# How a nanobody meets the SseB N-terminal domain: CDR1, CDR2 and CDR3 in turn

The target is an SseB protein N-terminal domain-containing protein from Eubacteriales.

Target sequence: METNEKKAFLEELQKAPEIYVIMSVCTKMPYVYCEPESYDDQVFLFHKEEDAKKLAEDYKQQENPVVAVKLENKQFLGFYSSLFMMGVNGLNVDFGTENAQSIQLTDLVRRPDYSKLPEGKVKVENPELQLTTIYYMQEIRRKPGIGQQPRFREMEEEMITHFREGTFIVPVQTADKENGEKESKVPFMKMKNGDVYQPIFTDMPEFFKFCRDGQFRAAVIPYAKLNSVILKQAKGVIMNPFGVRLILNKGQF

Starting nanobody, numbered sequentially along the chain as the target is: QVQLQESGGGLVQAGGSLRVSCAASGRTLSDYFVAWFRQAPGKEREFLAAMFPDGITLYGDSVRGRFTISRDYAKNSVDLQLDGLRPEDTAVYYCAAPDDFYASLNLGDFDYWGQGTQVTVSS

Here is the predicted structure of the unmutated complex.
Amino acid sequence: METNEKKAFLEELQKAPEIYVIMSVCTKMPYVYCEPESYDDQVFLFHKEEDAKKLAEDYKQQENPVVAVKLENKQFLGFYSSLFMMGVNGLNVDFGTENAQSIQLTDLVRRPDYSKLPEGKVKVENPELQLTTIYYMQEIRRKPGIGQQPRFREMEEEMITHFREGTFIVPVQTADKENGEKESKVPFMKMKNGDVYQPIFTDMPEFFKFCRDGQFRAAVIPYAKLNSVILKQAKGVIMNPFGVRLILNKGQF
Amino acid sequence: QVQLQESGGGLVQAGGSLRVSCAASGRTLSDYFVAWFRQAPGKEREFLAAMFPDGITLYGDSVRGRFTISRDYAKNSVDLQLDGLRPEDTAVYYCAAPDDFYASLNLGDFDYWGQGTQVTVSS
């Protein structure tokens, strides 16, 4: 694509009143496609709803549950910026049409720096962990029982390796005691069977789904300290409870 | 169109219990993320607990252990059991749900709110 044509394409993409994204039912996140020649990690975008729905139906027939979701222009900056945290580097626009184009995410938007947001915001990023978790979940959640195949064990091991290298956001709420001292409160999750897990987050976009208004502070906890801050009664953690919802027991990490 | 209605509030002695309920008309609540909040006079709205469609629950206060969220399929409701009540728990209790199945705790992402139910705890 010529430089002037590329610039015009990017400008039209940025100014579109709406665009359609392919979302994974397995992850509640944009579906991530590994392009087989470049190995770019891409999200599918469409200008036209009917083209997005056609891809979604083709994937549904292959037992790959995705849906087309509309984004309005006011959502674009937040959406594209969040893709860096997922380890996405590319966009696949109008796939399967005569106007299909692949572009680099960095050609469209700059990578955000969440540490420069108002007081209480931190720079915590785990793009390789998010990406490997997304790919893993897109495979093992397609249908019941599929996750027992040996090749998924290798994907799980890769994901766990990145987990052990991670630094996480752990939400903490400070409250006043009767004597004027402060205490910290930690949110927790409970499974149907009563098992308790502590929510943790890979990045600010995931944490913002939990708390945008400052009611919880984003404590920065490296993997090495994670066990020391987990509630004693918790069996483990749930990473990104509003996203991929990776459940890990203490013995798995 | 979904309408949420809280009920079960009232006056209770310290140490007592109440069960507040969030009932819906027009839609099945089990398909939605549902959250409970409370607001005491002069304070900001505080997250208490939430129920995901798959039955997983999220609690904002890990050290208290006094509140339990549950689902009643027969009544199409999401309930919050309030045990060991203290005067500090005096507040209006609200339930909320979004219009779609995506979940968030940000107040602006909830499309439906109940009118609230008053809980008053006397010493």

Everything below is computed, not measured: the structures are predicted, and a structure prediction model's interface score, not an assay, decides whether a change counts as better or worse.

## CDR3 residues 105 and 106, with CDR1 and CDR2 around Phe242

Step 1 makes the mutation N106G in CDR3 of the nanobody. Predicted affinity is lower, so the starting design remains the parent sequence; only a mutation that improves the prediction is carried forward. In the parent, the Asn106 side chain hydrogen-bonds to the backbone of target residues Phe208 and Arg212. Glycine has no side chain to do this, which probably accounts for part of the loss. The binder also shifts in the model, and neighboring Leu105 gives up its backbone hydrogen bond with Lys209 and its packing on Phe210 and Phe242. New contacts from Tyr102 to Lys28 and from Leu107 to Phe242 do not make up for this.

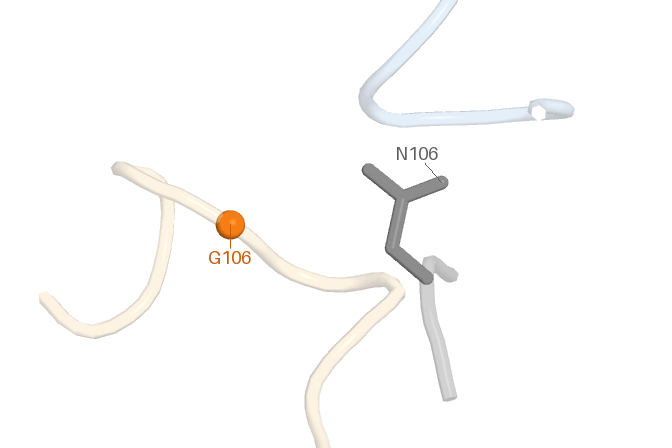
Close-up of N106G, with the old binder laid onto the new pose; the old side chain is gray, the new residue orange and the target blue, though no target residue is close enough to be drawn. Dashes in these pictures mark polar contacts in a single prediction; the description keeps to bonds found in a majority of the models.

Step 2 combines F33I in CDR1 with L58N in CDR2. The pair is expected to be a much weaker binder, and the parent sequence stays. Phe33 packs on the target's Phe242, while Leu58 sits against Met189, Phe210 and Phe242. The model cannot place the double mutant with confidence, so its new contacts cannot be read. Polar asparagine is likely a poor match for that greasy surface, but the two mutations are not separated here.

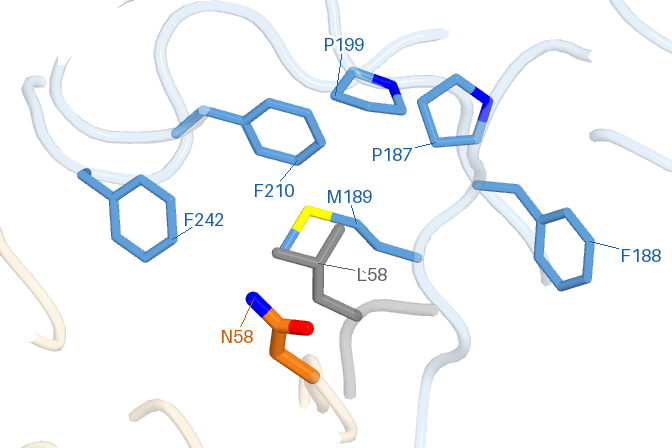
Close-up of L58N, with target residues Pro187, Phe188, Met189, Pro199, Phe210 and Phe242.

Step 3 returns to the same CDR2 position with L58R alone. This mutation is predicted to destabilize the complex severely, and it is dropped. Again the predicted placement is too uncertain to interpret contact by contact. What is clear is what leucine provided: a hydrophobic side chain against Met189, Phe210 and Phe242. A long, charged arginine probably cannot replace it there.

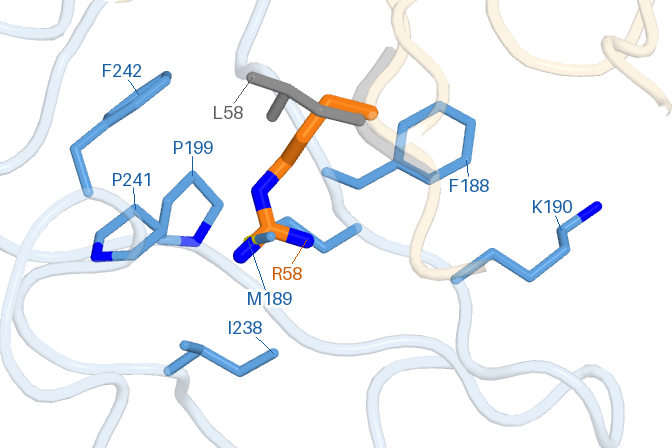
Close-up of L58R, laid onto the earlier design's pose, with target residues Phe188, Met189, Lys190, Pro199, Ile238, Pro241 and Phe242.

Step 4 makes L105D in CDR3. Predicted binding is reduced, and the parent sequence is unchanged. Leu105 packs on Phe210 and Phe242 and pairs with Lys209 through a backbone hydrogen bond. Asp105 loses all of this and comes only marginally near Gln75. The binder shifts, and Asn106 loses its hydrogen bonds to the backbone of Phe208 and Arg212, although the backbone of framework residue Phe47 gains one to Gln215. A likely reason is that a charged side chain is a poor exchange for a hydrophobic one beside two phenylalanines.

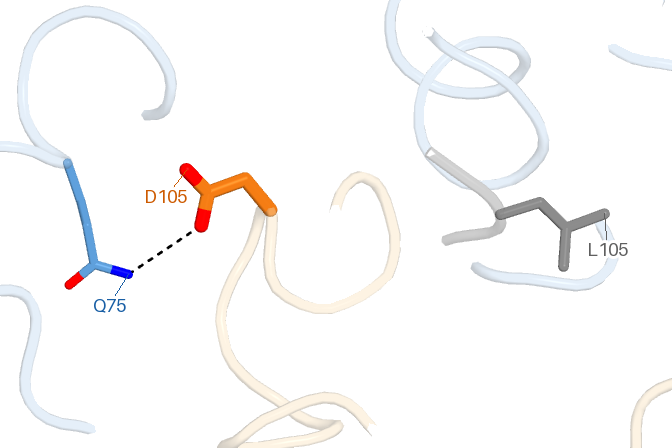
Close-up of L105D, with the old binder laid onto the new pose and target residue Gln75.

## CDR2 along target residues 188 to 192 and Arg245

Step 5 pairs I56F with Y59R, both in CDR2. Together they are predicted to impair binding strongly, so neither is kept. Phe56 holds the contacts Ile56 had with Met189, Met191 and Arg245, and adds Ile238 and Ile247. Arg59 keeps the backbone hydrogen bond with Phe188 and the packing on that residue, but loses the packing Tyr59 had on Lys190. Placing a positive charge near target lysines may be part of the problem, though the pair does not show which mutation does the harm.

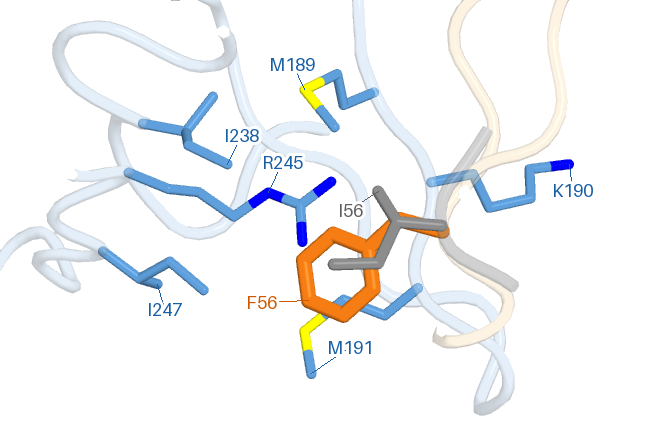
Close-up of I56F, with target residues Met189, Lys190, Met191, Ile238, Arg245 and Ile247.

Step 6 combines D54S and T57Y in CDR2. The double mutant is expected to be a far weaker binder, and the parent sequence stands. Asp54 forms a salt bridge with the target's Arg245; Ser54 is left with only a marginal contact there. Thr57 shares a backbone hydrogen bond with Lys190 and adds another from its side chain to that residue's backbone. Tyr57 keeps the first, loses the second, and packs on Lys190, Met191 and Lys192. Loss of the negative charge opposite Arg245 is a plausible contributor, but the two effects are mixed.

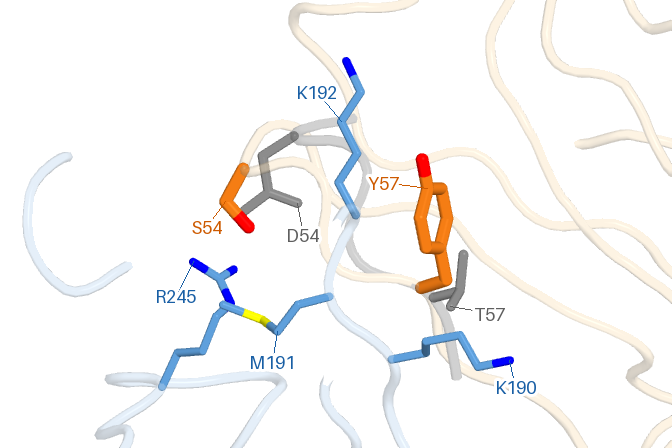
Close-up of T57Y and D54S, with target residues Lys190, Met191, Lys192 and Arg245.

Step 7 joins D54L in CDR2 to F101L in CDR3. Predicted affinity is much lower, and both mutations are discarded. The parent's Asp54 holds its salt bridge with Arg245, whereas Phe101 makes only slight contact with Lys28. The mutant's placement is not reliable enough to describe. Leucine cannot pair with arginine's charge, which may matter most, yet F101L is not tested on its own.

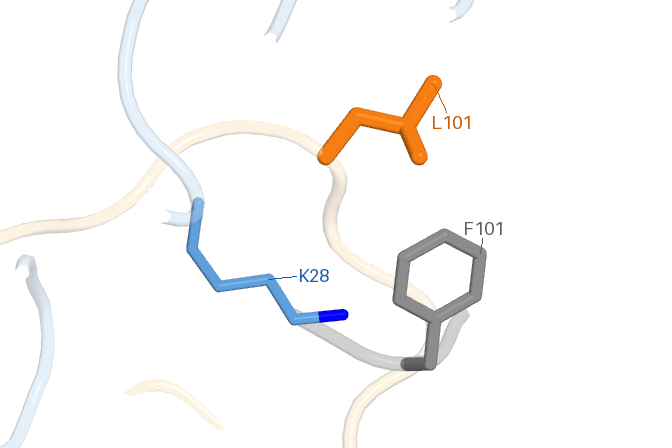
Close-up of F101L, laid onto the earlier design's pose, with target residue Lys28.

Step 8 brings together F52Y and Y59I in CDR2. Predicted binding is essentially unchanged, so the parent sequence is retained. Phe52 packs on Met189, Phe242 and Arg245; Tyr52 keeps Met189 and Arg245, loses Phe242, and hydrogen-bonds to the backbone of Pro241. Ile59 keeps the backbone pairing and packing with Phe188 but not the packing on Lys190. Elsewhere, Arg64 gains packing on Phe188, while Leu58 loses Phe210 and Asn106 loses its bond to Arg212. These gains and losses may roughly cancel: the pair preserves an aromatic ring at 52 and an uncharged side chain at 59.

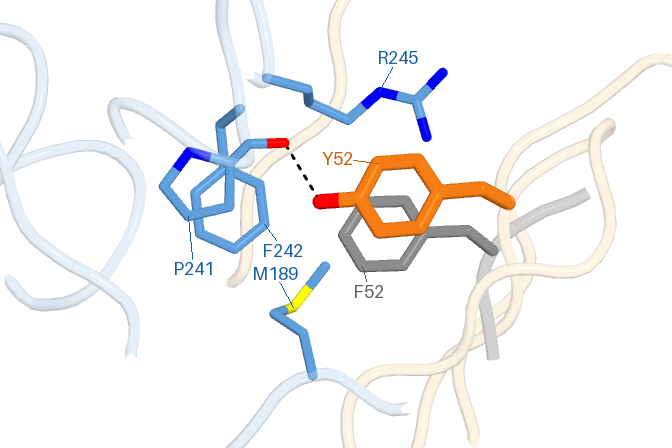
Close-up of F52Y, with target residues Met189, Pro241, Phe242 and Arg245.

Step 9 makes I56V in CDR2. The mutation is predicted to leave binding about where it was, and it is not carried forward. Val56 still packs on Met191 and Arg245 but no longer on Met189. Nearby, Phe52 loses its packing on Arg245 and Tyr59 its packing on Lys190. Valine is slightly smaller but equally hydrophobic, which probably explains why the change is tolerated.

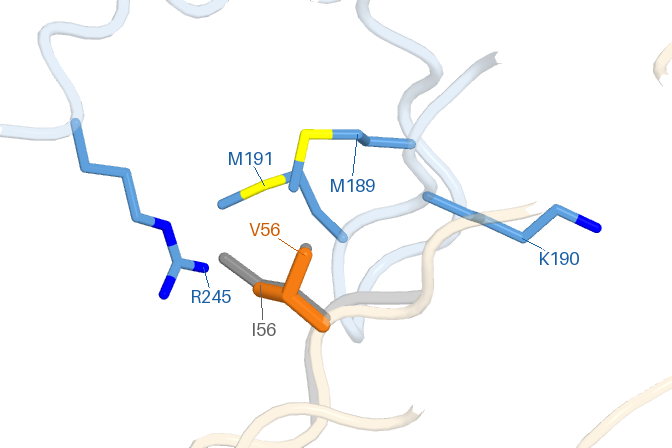
Close-up of I56V, with target residues Met189, Lys190, Met191 and Arg245.

Step 10 makes T57Y by itself. It is predicted to impair binding, though less drastically than the pair with D54S, and the parent sequence remains. Tyr57 keeps the backbone hydrogen bond with Lys190, loses the side-chain one, and packs on Lys192. Asp54 now packs on Arg245, and framework residue Tyr73 hydrogen-bonds to Lys192. Against that, Tyr59 loses both its backbone pairing and its packing with Phe188, and Asn106 loses its bond to Arg212. The bulk of tyrosine may disturb its neighbors more than its new contact repays.

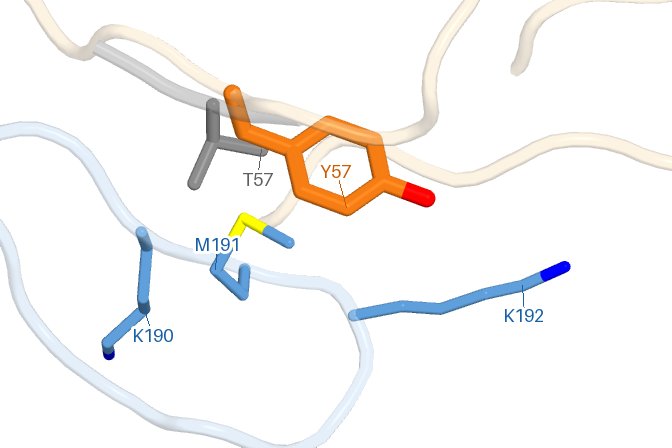
Close-up of T57Y, with target residues Lys190, Met191 and Lys192.

## CDR3 residues 106 and 107

Step 11 makes N106F in CDR3. It is predicted to improve binding, and the starting design plus N106F becomes the new parent sequence. The hydrogen bonds from Asn106 to the backbone of Phe208 and Arg212 disappear, and Phe106 packs on Pro30 and Phe79 instead. The binder shifts: Tyr102 gains packing on Lys28 and Val67, and the backbone of Phe47 gains a hydrogen bond to Gln215, while Leu105 loses its bond with Lys209 and its packing on Phe210. A large aromatic side chain probably suits this hydrophobic patch better than a small polar one.

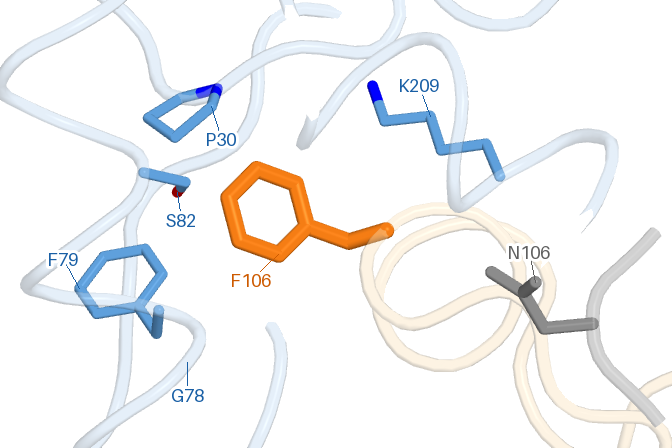
Close-up of N106F, with the old binder laid onto the new pose and target residues Pro30, Gly78, Phe79, Ser82 and Lys209.

Step 12 combines F33L in CDR1 with L107P in CDR3. The double mutant is expected to bind much more weakly, so the N106F parent stays. Leu33 still packs on Phe242, as Phe33 did. Leu107 packs on the target's Gln75, and Pro107 holds no steady contact. The pose shifts, costing Phe47 its bond to Gln215 and Tyr59 its backbone pairing and packing with Phe188. Gains by Ile56 on Met189, Arg64 on Phe188 and Phe101 on Met23 do not compensate.

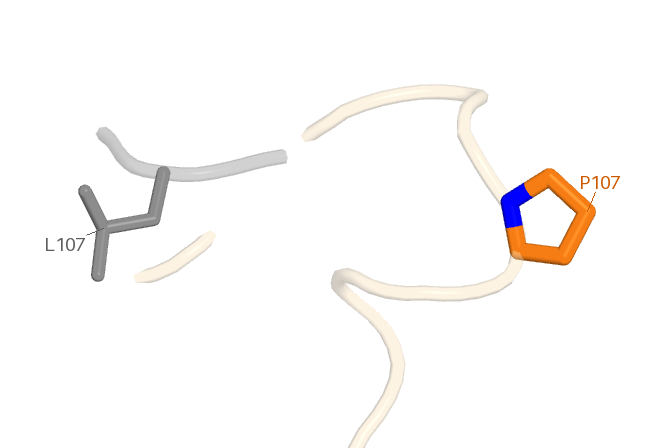
Close-up of L107P from the pair with F33L, with the old binder laid onto the new pose and no target residue close enough to be drawn.

Step 13 makes L107P alone. Predicted affinity is again far lower, and the mutation is rejected. This isolates the proline as sufficient to cause a large loss, leaving the effect of F33L unresolved. Contact with Gln75 goes once more, the pose shifts, and Phe47 loses its bond to Gln215. Thr57 also loses its side-chain hydrogen bond to Lys190, and Leu58 its packing on Phe242. Proline is smaller and more rigid than leucine, which may be why the loop no longer settles as before.

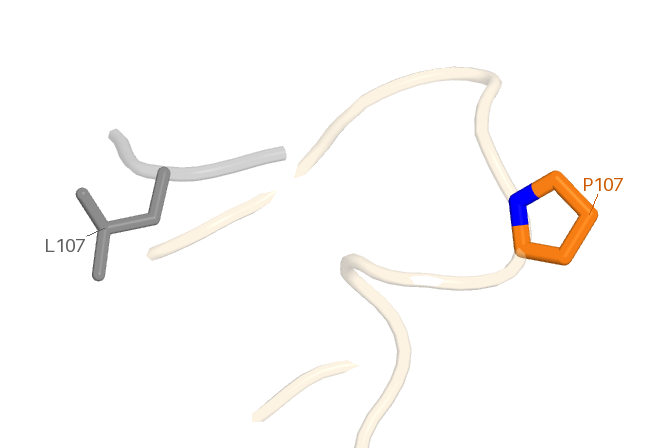
Close-up of L107P alone, with the old binder laid onto the new pose and no target residue close enough to be drawn.

## CDR1 and CDR2 at Phe242 and Arg245

Step 14 pairs F33S in CDR1 with F52M in CDR2. Together they are predicted to destabilize the complex badly, and the parent sequence is kept. Phe33 packs on Phe242, and Phe52 on Met189, Pro241 and Phe242. The mutant has no dependable predicted placement. Small, polar serine probably fills in poorly for phenylalanine, but the pair cannot apportion the damage.

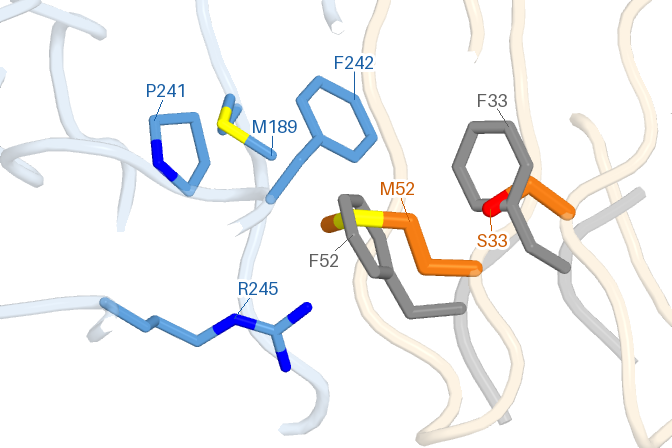
Close-up of F52M and F33S, with target residues Met189, Pro241, Phe242 and Arg245.

Step 15 makes D54N in CDR2. This is expected to be a much weaker binder, and Asp54 is retained. Asparagine is close to aspartate in size but carries no charge, so it cannot form the salt bridge with Arg245. That is the likeliest reason for the loss, although the mutant's position is too uncertain to show what replaces the contact.

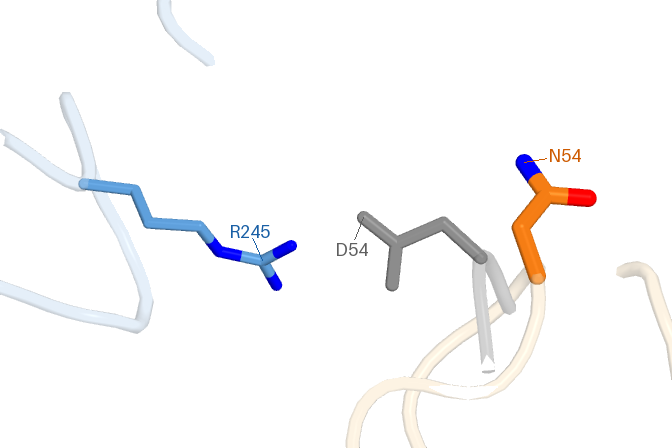
Close-up of D54N, laid onto the earlier design's pose, with target residue Arg245.

Step 16 makes F52M alone. Predicted binding is sharply reduced, and the parent sequence does not change. Met52 keeps its packing on Phe242 but loses Met189 and Pro241. Methionine is hydrophobic but not aromatic, so the ring itself may matter here; tyrosine, which has one, was tolerated alongside Y59I.

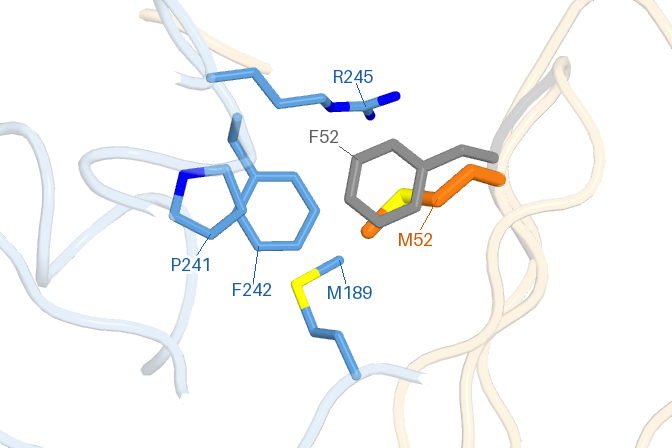
Close-up of F52M alone, with target residues Met189, Pro241, Phe242 and Arg245.

## CDR3 residues 103 and 110

Step 17 combines A103G and F110Y, both in CDR3. The pair is predicted to stabilize the complex, and both mutations join N106F in the parent sequence. The contacts say little about why. Gly103 makes the same marginal contact with Val69 that Ala103 did, and residue 110 has no steady target contact before or after. The one recorded gain is elsewhere, where Phe106 now also packs on Met29. Neither mutation can be credited separately.

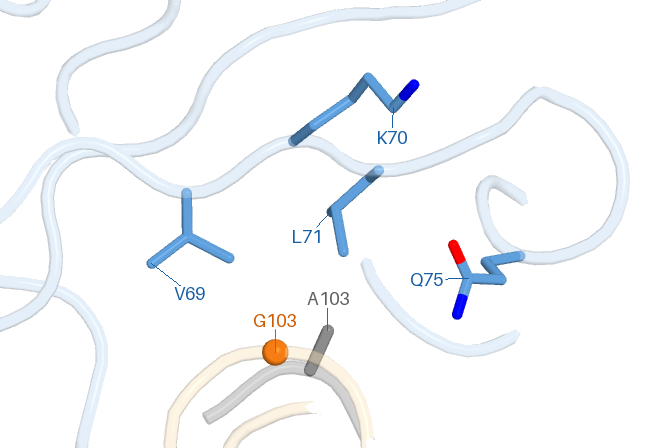
Close-up of A103G, with target residues Val69, Lys70, Leu71 and Gln75.

## The complete interface

The best design overall carries N106F, A103G and F110Y, and is predicted to bind far better than the starting nanobody.

Final sequence: QVQLQESGGGLVQAGGSLRVSCAASGRTLSDYFVAWFRQAPGKEREFLAAMFPDGITLYGDSVRGRFTISRDYAKNSVDLQLDGLRPEDTAVYYCAAPDDFYGSLFLGDYDYWGQGTQVTVSS

In its confidently modelled complex, Phe106 packs on Met23, Met29, Pro30, Phe79 and Lys209. Tyr102 sits beside it against Met23, Val25, Lys28 and Val67, and Leu107 packs on Gln75 and Phe79. CDR2 keeps the Asp54 salt bridge with Arg245 and the backbone pairing of Thr57 and Tyr59 with Lys190 and Phe188.

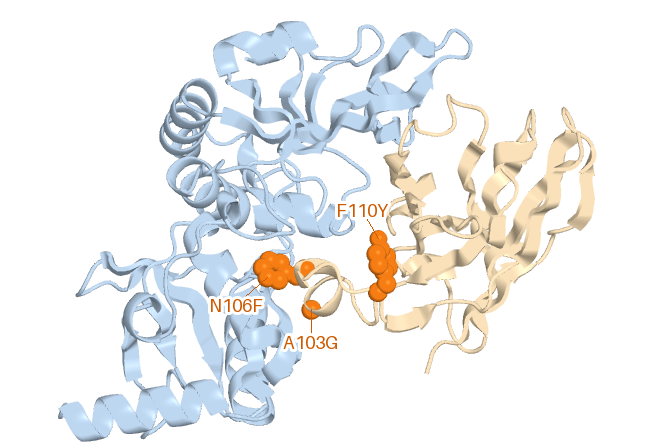
The whole final complex, with the target in pale blue, the binder in pale orange and the side chains that differ from the start as orange spheres.

## What this target wants from a binder

The predictions favor a large aromatic side chain at position 106, facing Pro30 and Phe79; asparagine is weaker there and glycine weaker still. They favor leucine at 105 and 107, and count against aspartate at the first and proline at the second.

In CDR2, position 54 calls for a negative charge opposite Arg245: asparagine alone is costly, and the serine and leucine variants, each tested with a partner, agree. Position 52 favors an aromatic ring, and position 58 a hydrophobic side chain, with arginine clearly unfavorable. Position 56 accepts isoleucine or valine, while threonine is preferred over tyrosine at 57.

Some lessons stay tentative. Phe33 packs steadily on Phe242, but its replacements were only ever tested with other mutations. At 59, isoleucine appears tolerable and arginine suspect, both from pairs. The benefit of A103G with F110Y belongs to the pair and has no clear explanation in the contacts. Overall, the predictions favor hydrophobic and aromatic side chains around Phe242 and Phe79, a negative charge at Arg245, and caution with polar or charged replacements on the greasy surfaces.